A binder that lies across the side of a folded domain has to solve a problem of mixed chemistry. The surface here is made of strands and their connecting loops, where nonpolar side chains sit among hydroxyls, amides, acids and exposed backbone. The binder must cover the greasy parts without leaving polar groups stranded. The target is a collagen-like protein from Actinomycetes, possibly one domain of it, and the binder is a 63-residue miniprotein that presents two helices.

Target sequence: MLVAAMLMGTVSTQATAGGGGGHEGDGNCSHTCPHGPQGPPGPPGPPGPPGPPGPPGPTLPTLIVQETYTLTSGLNTGIAVCPPGTVITGGGMKTPLGGNNLTVQVYESYPSADNTWTLSFNNSASTTGSYVVYAICLPVTPAS

Starting binder sequence: GMTEKEHAKEMRKIARAILKNPHMFGNIDELIKILEILAKYLGDPELEKKVREAIEKYKKERQ

Co-folded model of the target and the binder:
């Protein structure tokens, strides 16, 4: 694209547009693809998702854990747990009642352990259903 | 760092606290779900058995 050629990065790094199409010959989806486009789900472990794009920079992607609970009237309490190899960096909740109904009052939303988000709230409506507690988990590099 | 052993230690601490004071939850369905989540990470067969027995007990009380 000619627009990209106006950026400093494109000028300094271009070999040529031709010859760069060898990516399919390197273990992609021609006949026996080792990987699908859907990298492995969330484990912080080794090699789930190699494959097409180069690795992200030095940061690893976060993992979002969801735990679904039955919503009832009155006090509701739930947790979400980050798996081993990760630590918690955030959390939250989602209800089907949405923000148009001011019937949910959060009492607590906090990391109750290095790997656990705890959330409790009152539901002043009689409506039932489900709600989700989220834990946002950050993979940790082994100490070395 | 957060090793599998350190992770399990935290999960056991939470599970034991809940078993000691289950009344902190006002909704038995939540209590059951939380214990089921914790049971996956305990790394202690004896505690896991105790937790799973508690889950079954609470499921019967729900009915």
């Amino acid at each position: 694209m000619l627009v990209a050629a106006m950026l400093m990065g494109t000028v300094s790094t271009q070999a040529t547009a031709g010859g760069g199409g060898g990516h399919e010959g390197d273990g992609n989806c021609s006949h026996t693809c080792p990987h699908g486009p859907q990298g492995p789900p969330g484990p912080p472990g080794p090699p789930g998702p190699p494959g097409p794009p180069g690795p992200p920079g030095p940061t690893l992607p976060t993992l979002i854990v969801q735990e679904t609970y039955t919503l009832t009237s009155g006090l509701n309490t739930g947790i979400a747990v980050c798996p081993p190899g990760t630590v918690i960096t955030g959390g939250g909740m989602k209800t089907p009642l949405g923000g148009n109904n001011l019937t949910v009052q959060v009492y607590e939303s906090y990391p109750s352990a290095d790997n656990t988000w705890t959330l409790s709230f009152n539901n002043s409506a009689s409506t039932t259903g489900s709600y989700v507690v989220y834990a946002i988990c950050l993979p940790v590099t082994p100490a070395s | 760092g957060m090793t599998e052993k350190e992770h399990a230690k935290e999960m056991r601490k939470i599970a034991r606290a809940i078993l000691k004071n289950p009344h902190m939850f006002g909704n038995i369905d939540e209590l059951i779900k939380i214990l089921e989540i914790l049971a996956k990470y305990l790394g202690d067969p004896e505690l896991e058995k105790k937790v799973r027995e508690a889950i079954e007990k609470y499921k019967k009380e729900r009915q």

All structures and binding effects here are computational inferences, not observations. Each variant is compared with the parent sequence, meaning the best design so far.

The His7Phe substitution is predicted to reduce affinity for the target. His7, in the binder's first helix, packs against the target's Pro83, Pro84 and Asn115 and hydrogen-bonds to Asn115 and the Cys82 backbone. Phenylalanine offers a ring without polar atoms, and the variant has no reliable bound position. The lost hydrogen bonding is a plausible cause.

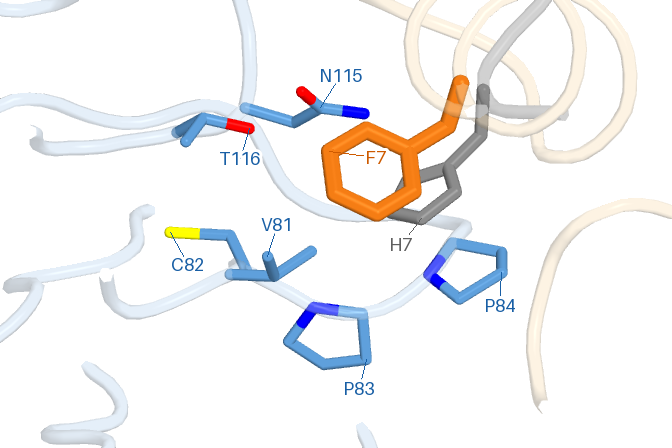
His7Phe overlaid on the parent's pose near target Cys82, Pro84 and Asn115, with the old side chain gray, the new one orange and target residues blue. Throughout, dashed lines are the polar contacts of just the one model drawn; the text goes by what most predictions agree on, which may be fewer bonds.

Met11Leu and Ile37Lys are evaluated together, and the computed call is unfavorable. Both original residues pack on the target's Val81, and Ile37, in the second helix, also lies against Glu67. Lysine could in principle pair with that acid, but it brings charge beside a nonpolar residue. No dependable complex emerges, and either substitution could be responsible.

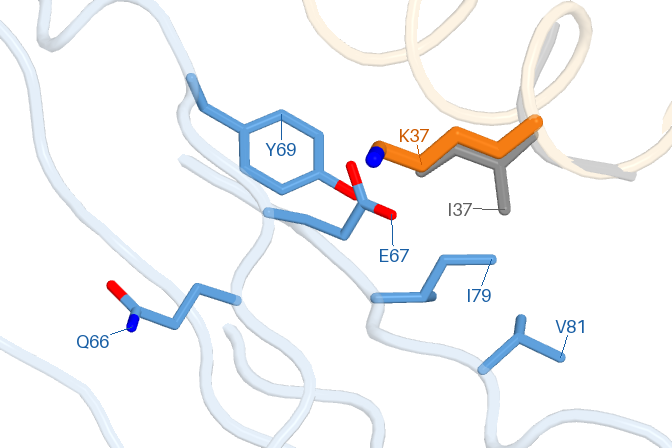
Ile37Lys overlaid on the parent's pose, with target Glu67, Ile79 and Val81.

Ile37Val in the binder gives what is likely a poorer binder than the parent sequence. Valine keeps the branched, nonpolar character but is one carbon smaller, and the docking becomes uncertain. Position 37 may need isoleucine's full reach to span the target's Glu67 and Val81.

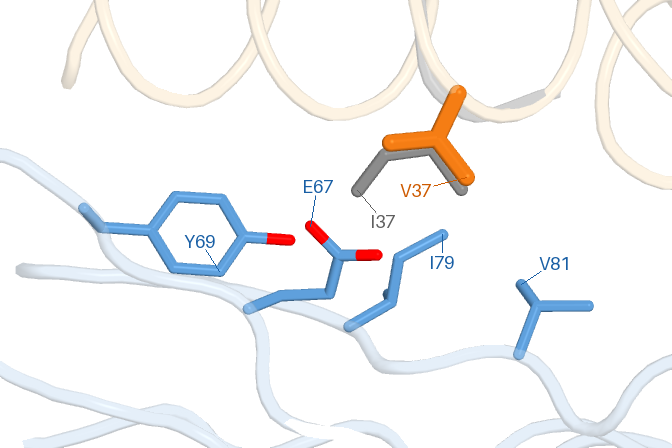
Ile37Val overlaid on the parent's pose, with target Glu67, Ile79 and Val81.

His7Phe combined with Ile18Val is expected to weaken the complex. Ile18, in the first helix, makes no steady contact with the target, and trimming it does not restore a well-defined pose. Since His7Phe is unfavorable alone, this says little about Val18.

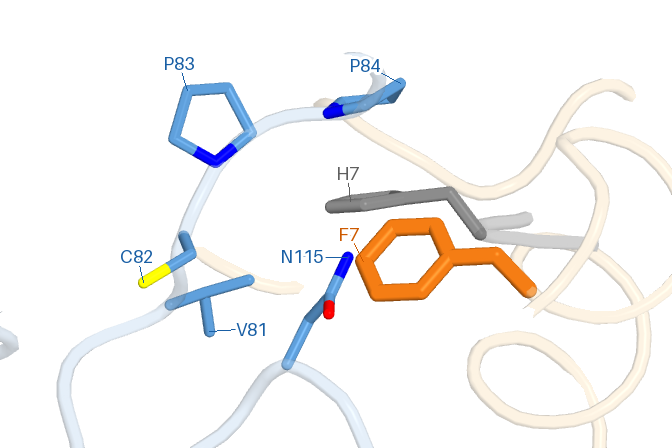
His7Phe beside target Cys82, Pro83, Pro84 and Asn115.

Carrying Glu10Asn, the binder forms a predicted interaction that is weaker than that of the parent sequence. Glu10 only grazes the target's Ala113 and Asn115, so its contacts hardly explain why the pose becomes unreliable. Asparagine is shorter and less suited to helices, and may unsettle the helix that carries His7.

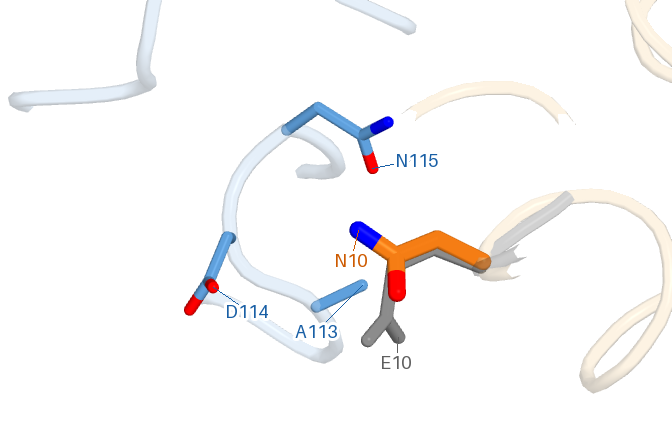
Glu10Asn overlaid on the parent's pose, with target Ala113, Asp114 and Asn115.

The short version for Glu10Thr: likely worse binding. Again the binder has no settled placement. Threonine branches close to the backbone and is also a poorer helix former than glutamate, which fits the same tentative explanation.

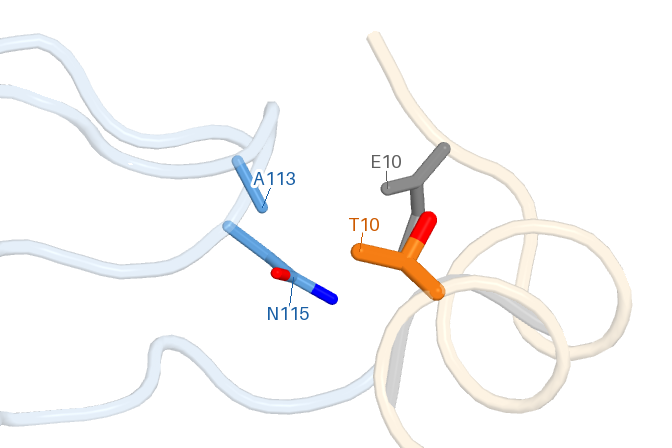
Glu10Thr overlaid on the parent's pose, with target Ala113 and Asn115.

The Glu30Ser substitution greatly enhances predicted affinity. Glu30, in the binder's second helix, packs on the target's Asn76 and Thr77 and hydrogen-bonds to Tyr131 and the Thr77 backbone. Serine gives up the packing but makes both bonds, and the neighboring binder residue Asp29 now rests on the target's Thr70. A small hydroxyl side chain probably lets the helix settle against the strands without the cost of partly burying a carboxylate. This variant becomes the parent sequence.

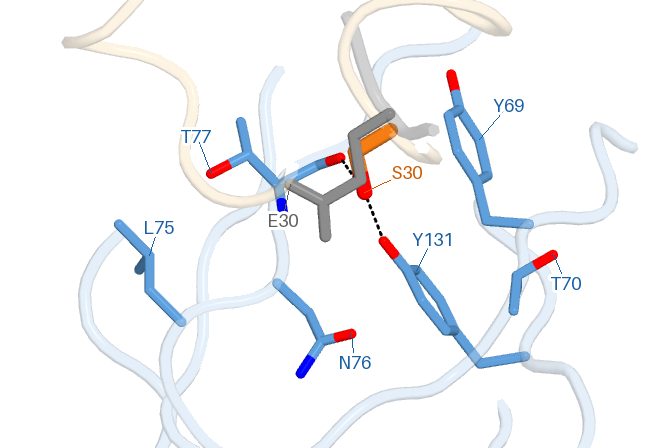
Glu30Ser among target Thr70, Asn76, Thr77 and Tyr131.

His7Phe is evaluated again, now alongside the inherited Ser30, and the computed call is strongly unfavorable. The binder once more lacks a credible pose. The gain at the second helix apparently cannot replace what histidine does at the target's Cys82 and Asn115.

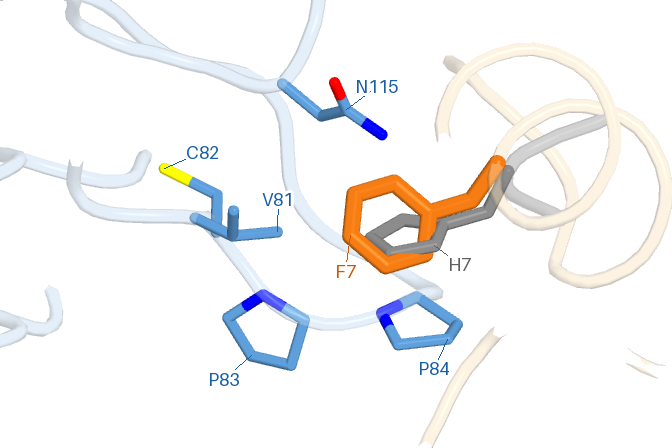
His7Phe overlaid on the parent's pose, with target Cys82, Pro84 and Asn115.

With Glu10Gln, binding is likely on par with the parent sequence. Glutamine brushes the target's Ala113, Asp114 and Asn115, while the binder's Ser30 loses its bond to Tyr131 at no evident net cost. Although the parent differs from that of the asparagine and threonine variants, the pattern suggests that length and helix preference matter more here than charge. Glu10 stays.

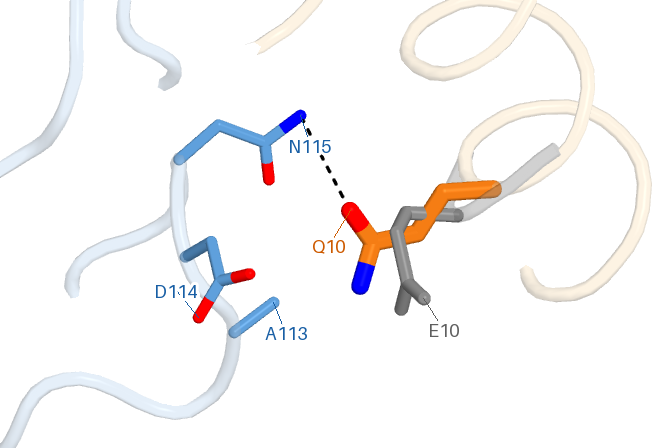
Glu10Gln near target Ala113, Asp114 and Asn115.

Asp29Leu together with Lys33Arg is expected to weaken the complex considerably. In the parent, Asp29 rests on the target's Thr70, while Lys33 packs on Tyr69 and Glu67 and forms a salt bridge with the latter. Leucine removes a polar group near the start of the helix, and arginine keeps the positive charge in a bulkier form. The pose cannot be assigned with confidence, and the two effects cannot be separated.

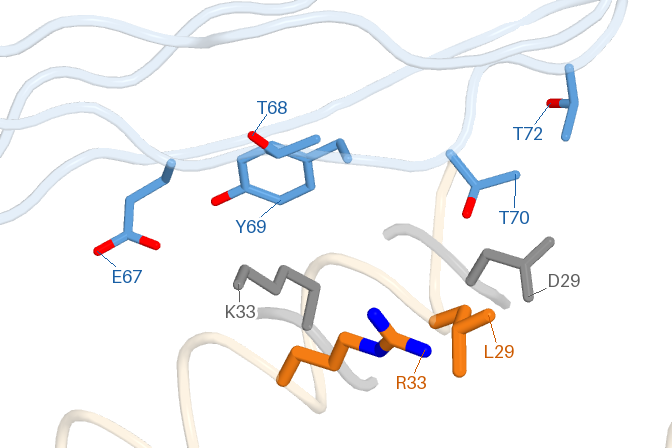
Lys33Arg and Asp29Leu overlaid on the parent's pose, with target Glu67, Tyr69 and Thr70.

Carrying Glu4Asp and Gly26Arg, the binder forms a much weaker modelled interaction than the parent sequence does. Glu4 packs on the target's Pro84, and Gly26, in the loop between the helices, lies lightly against Leu75 and Thr77. Aspartate may fall short of the proline, or arginine may crowd a turn that suits glycine. With no trustworthy pose, both explanations remain open.

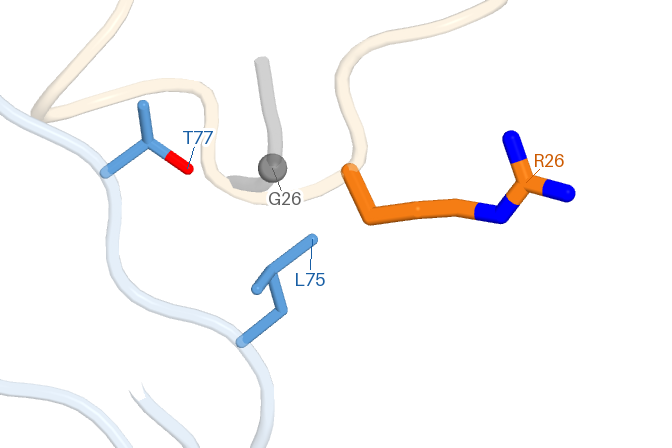
Gly26Arg overlaid on the parent's pose, with target Leu75 and Thr77.

For Phe25Gln, the prediction is essentially no change. The binder's loop trades phenylalanine's packing on the target's Thr77 for a hydrogen bond from its own backbone to that residue. The aromatic ring therefore seems dispensable, but the parent sequence is retained.

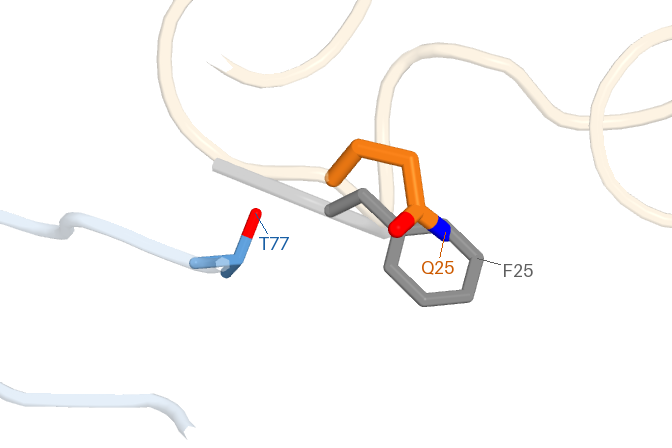
Phe25Gln beside target Thr77.

The Met11Phe substitution sharply reduces predicted affinity. Met11 extends from the first helix onto the target's Val81, and with phenylalanine no convincing arrangement is found. Both residues are nonpolar, so shape is the likelier issue: a flexible chain can adapt to a space that a rigid ring may not fit.

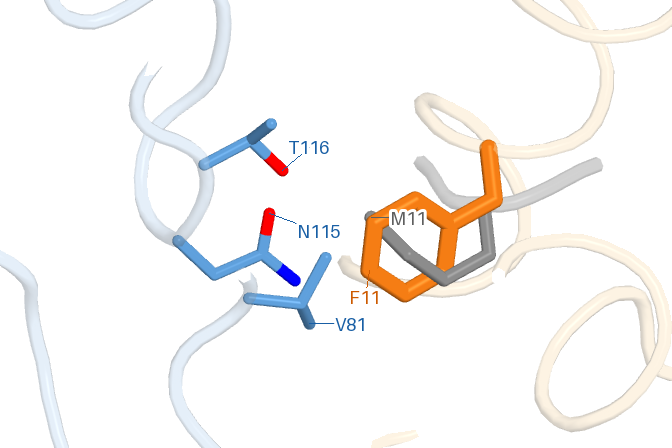
Met11Phe with target Val81, Asn115 and Thr116.

When Lys33Tyr is evaluated, the computed call is strongly unfavorable. Tyrosine cannot form lysine's salt bridge with the target's Glu67, and it puts a broad ring where a slender chain lay along Tyr69. The binding geometry becomes uncertain. Lost charge, added bulk or both may contribute.

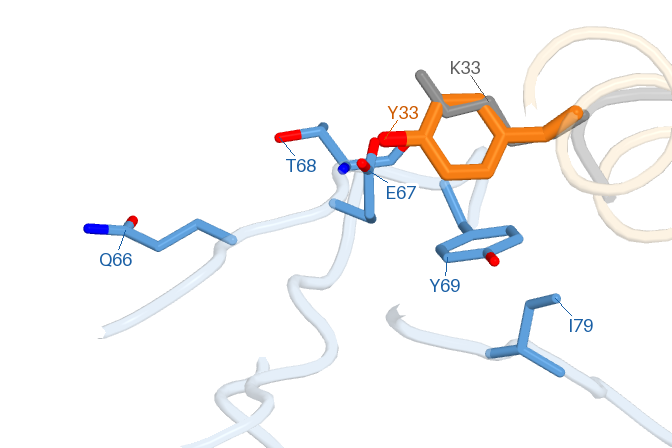
Lys33Tyr overlaid on the parent's pose, with target Glu67, Tyr69 and Ile79.

His7Tyr likely makes a far poorer binder than the parent sequence. Tyrosine does hydrogen-bond to the target's Cys82 backbone and packs on Cys82, Pro83, Pro84 and Asn115. However, the bond to Asn115 is gone, and the binder's Met11 and Tyr41 both lose contact with the target's Val81. Taken with the phenylalanine variants, this suggests that histidine suits the site by making both bonds from a compact ring.

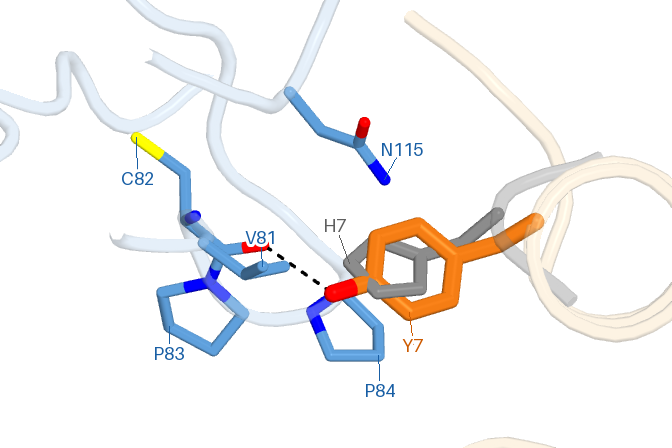
His7Tyr with target Val81, Cys82, Pro84 and Asn115.

Ile14Met is expected to strengthen the complex. Both side chains pack from the first helix onto the target's Thr116, and the binder's Glu4 actually loses its contact with Pro84, so the contacts alone do not explain the gain. Unbranched methionine may fit the surface more easily or stabilize the helix. Met14 joins Ser30 in the parent sequence.

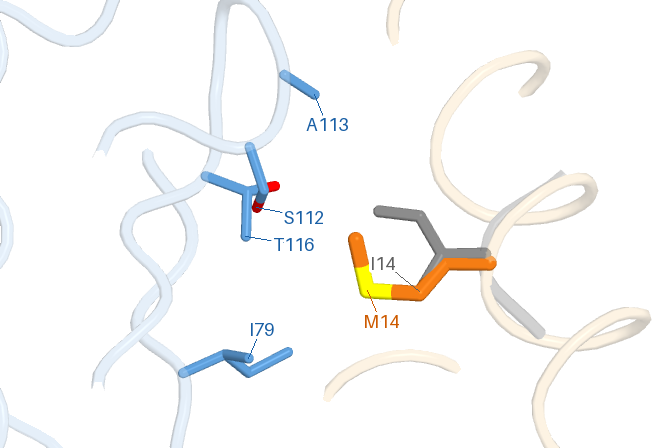
Ile14Met near target Ile79, Ala113 and Thr116.

Carrying Asn27Asp, the binder forms a predicted interaction far weaker than that of the parent sequence. Asn27, in the connecting loop, hydrogen-bonds to the target's Thr72, whereas aspartate only skims Thr72 and Leu75. The binder's Glu4 regains Pro84, but Met2 loses the target's Val87 and Leu38 loses Ile79. The two side chains are nearly the same size, which points to a need for a neutral amide able to donate a hydrogen bond.

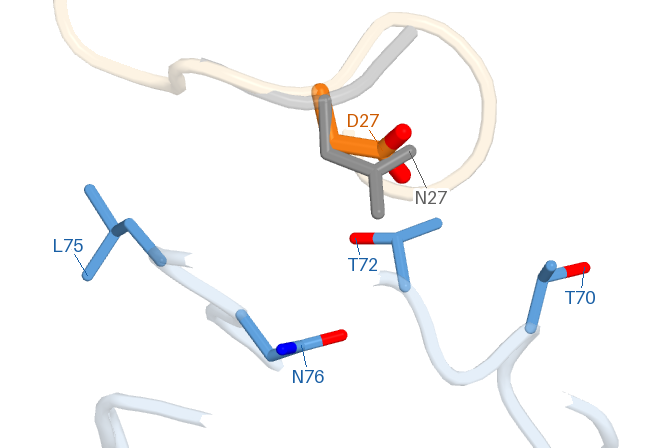
Asn27Asp near target Thr70, Thr72 and Leu75.

The short version for Met2Arg with Phe25Pro: likely better binding. Near the binder's N-terminus, arginine keeps methionine's backbone-to-backbone hydrogen bond with the target's Gly85 and its packing on Asp114. It gives up packing on Val87 and Asn115 but adds a salt bridge to Asp114. Pro25 replaces packing on Thr77 with a backbone hydrogen bond, as glutamine did, and may stiffen the loop. The binder's Glu4 also returns to Pro84. The charge pair is an appealing explanation, but neither substitution is tested alone. Both are kept.

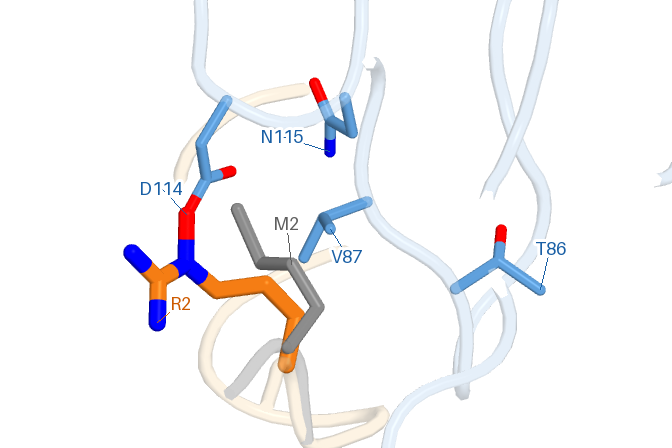
Met2Arg near target Val87, Asp114 and Asn115.

This last variant is the best design overall. It carries Met2Arg, Ile14Met, Phe25Pro and Glu30Ser, has a confidently modelled interface, and is predicted to bind far better than the starting sequence.

Final binder sequence: GRTEKEHAKEMRKMARAILKNPHMPGNIDSLIKILEILAKYLGDPELEKKVREAIEKYKKERQ

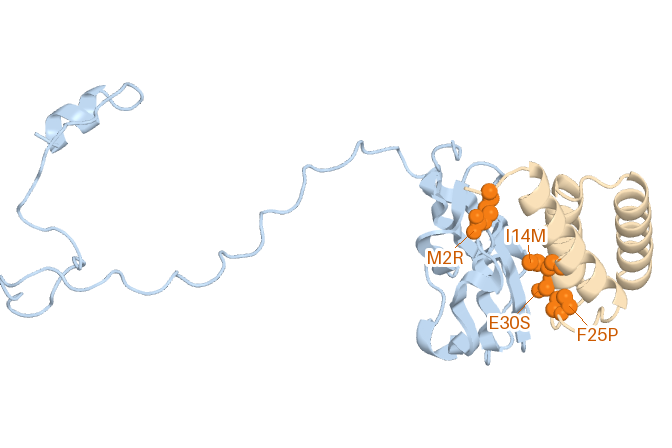
The whole final complex, with the target pale blue, the binder pale orange and the side chains that differ from the start as orange spheres.

For this target, the predictions favor a closely fitted nonpolar center with specific polar contacts around it. The binder's Met11, Ile34, Ile37, Leu38 and Tyr41 cover the target's Tyr69, Ile79 and Val81, while Met14 rests on Thr116. On one side, compact His7 bonds to Asn115 and the Cys82 backbone, and Arg2 pairs with Asp114. On the other, small Ser30 bonds to the Thr77 backbone, and neutral Asn27 to Thr72 and the Leu75 backbone. The target's Glu67 is met by two binder lysines, Lys33 and Lys40.

Position 25 appears tolerant, making contact through its backbone, and position 10 seems to prefer a long, helix-friendly side chain. The predictions disfavor larger aromatic rings at positions 7, 11 and 33, trimming Ile37 to valine, asparagine or threonine at position 10, and acidic side chains at positions 27 and 30.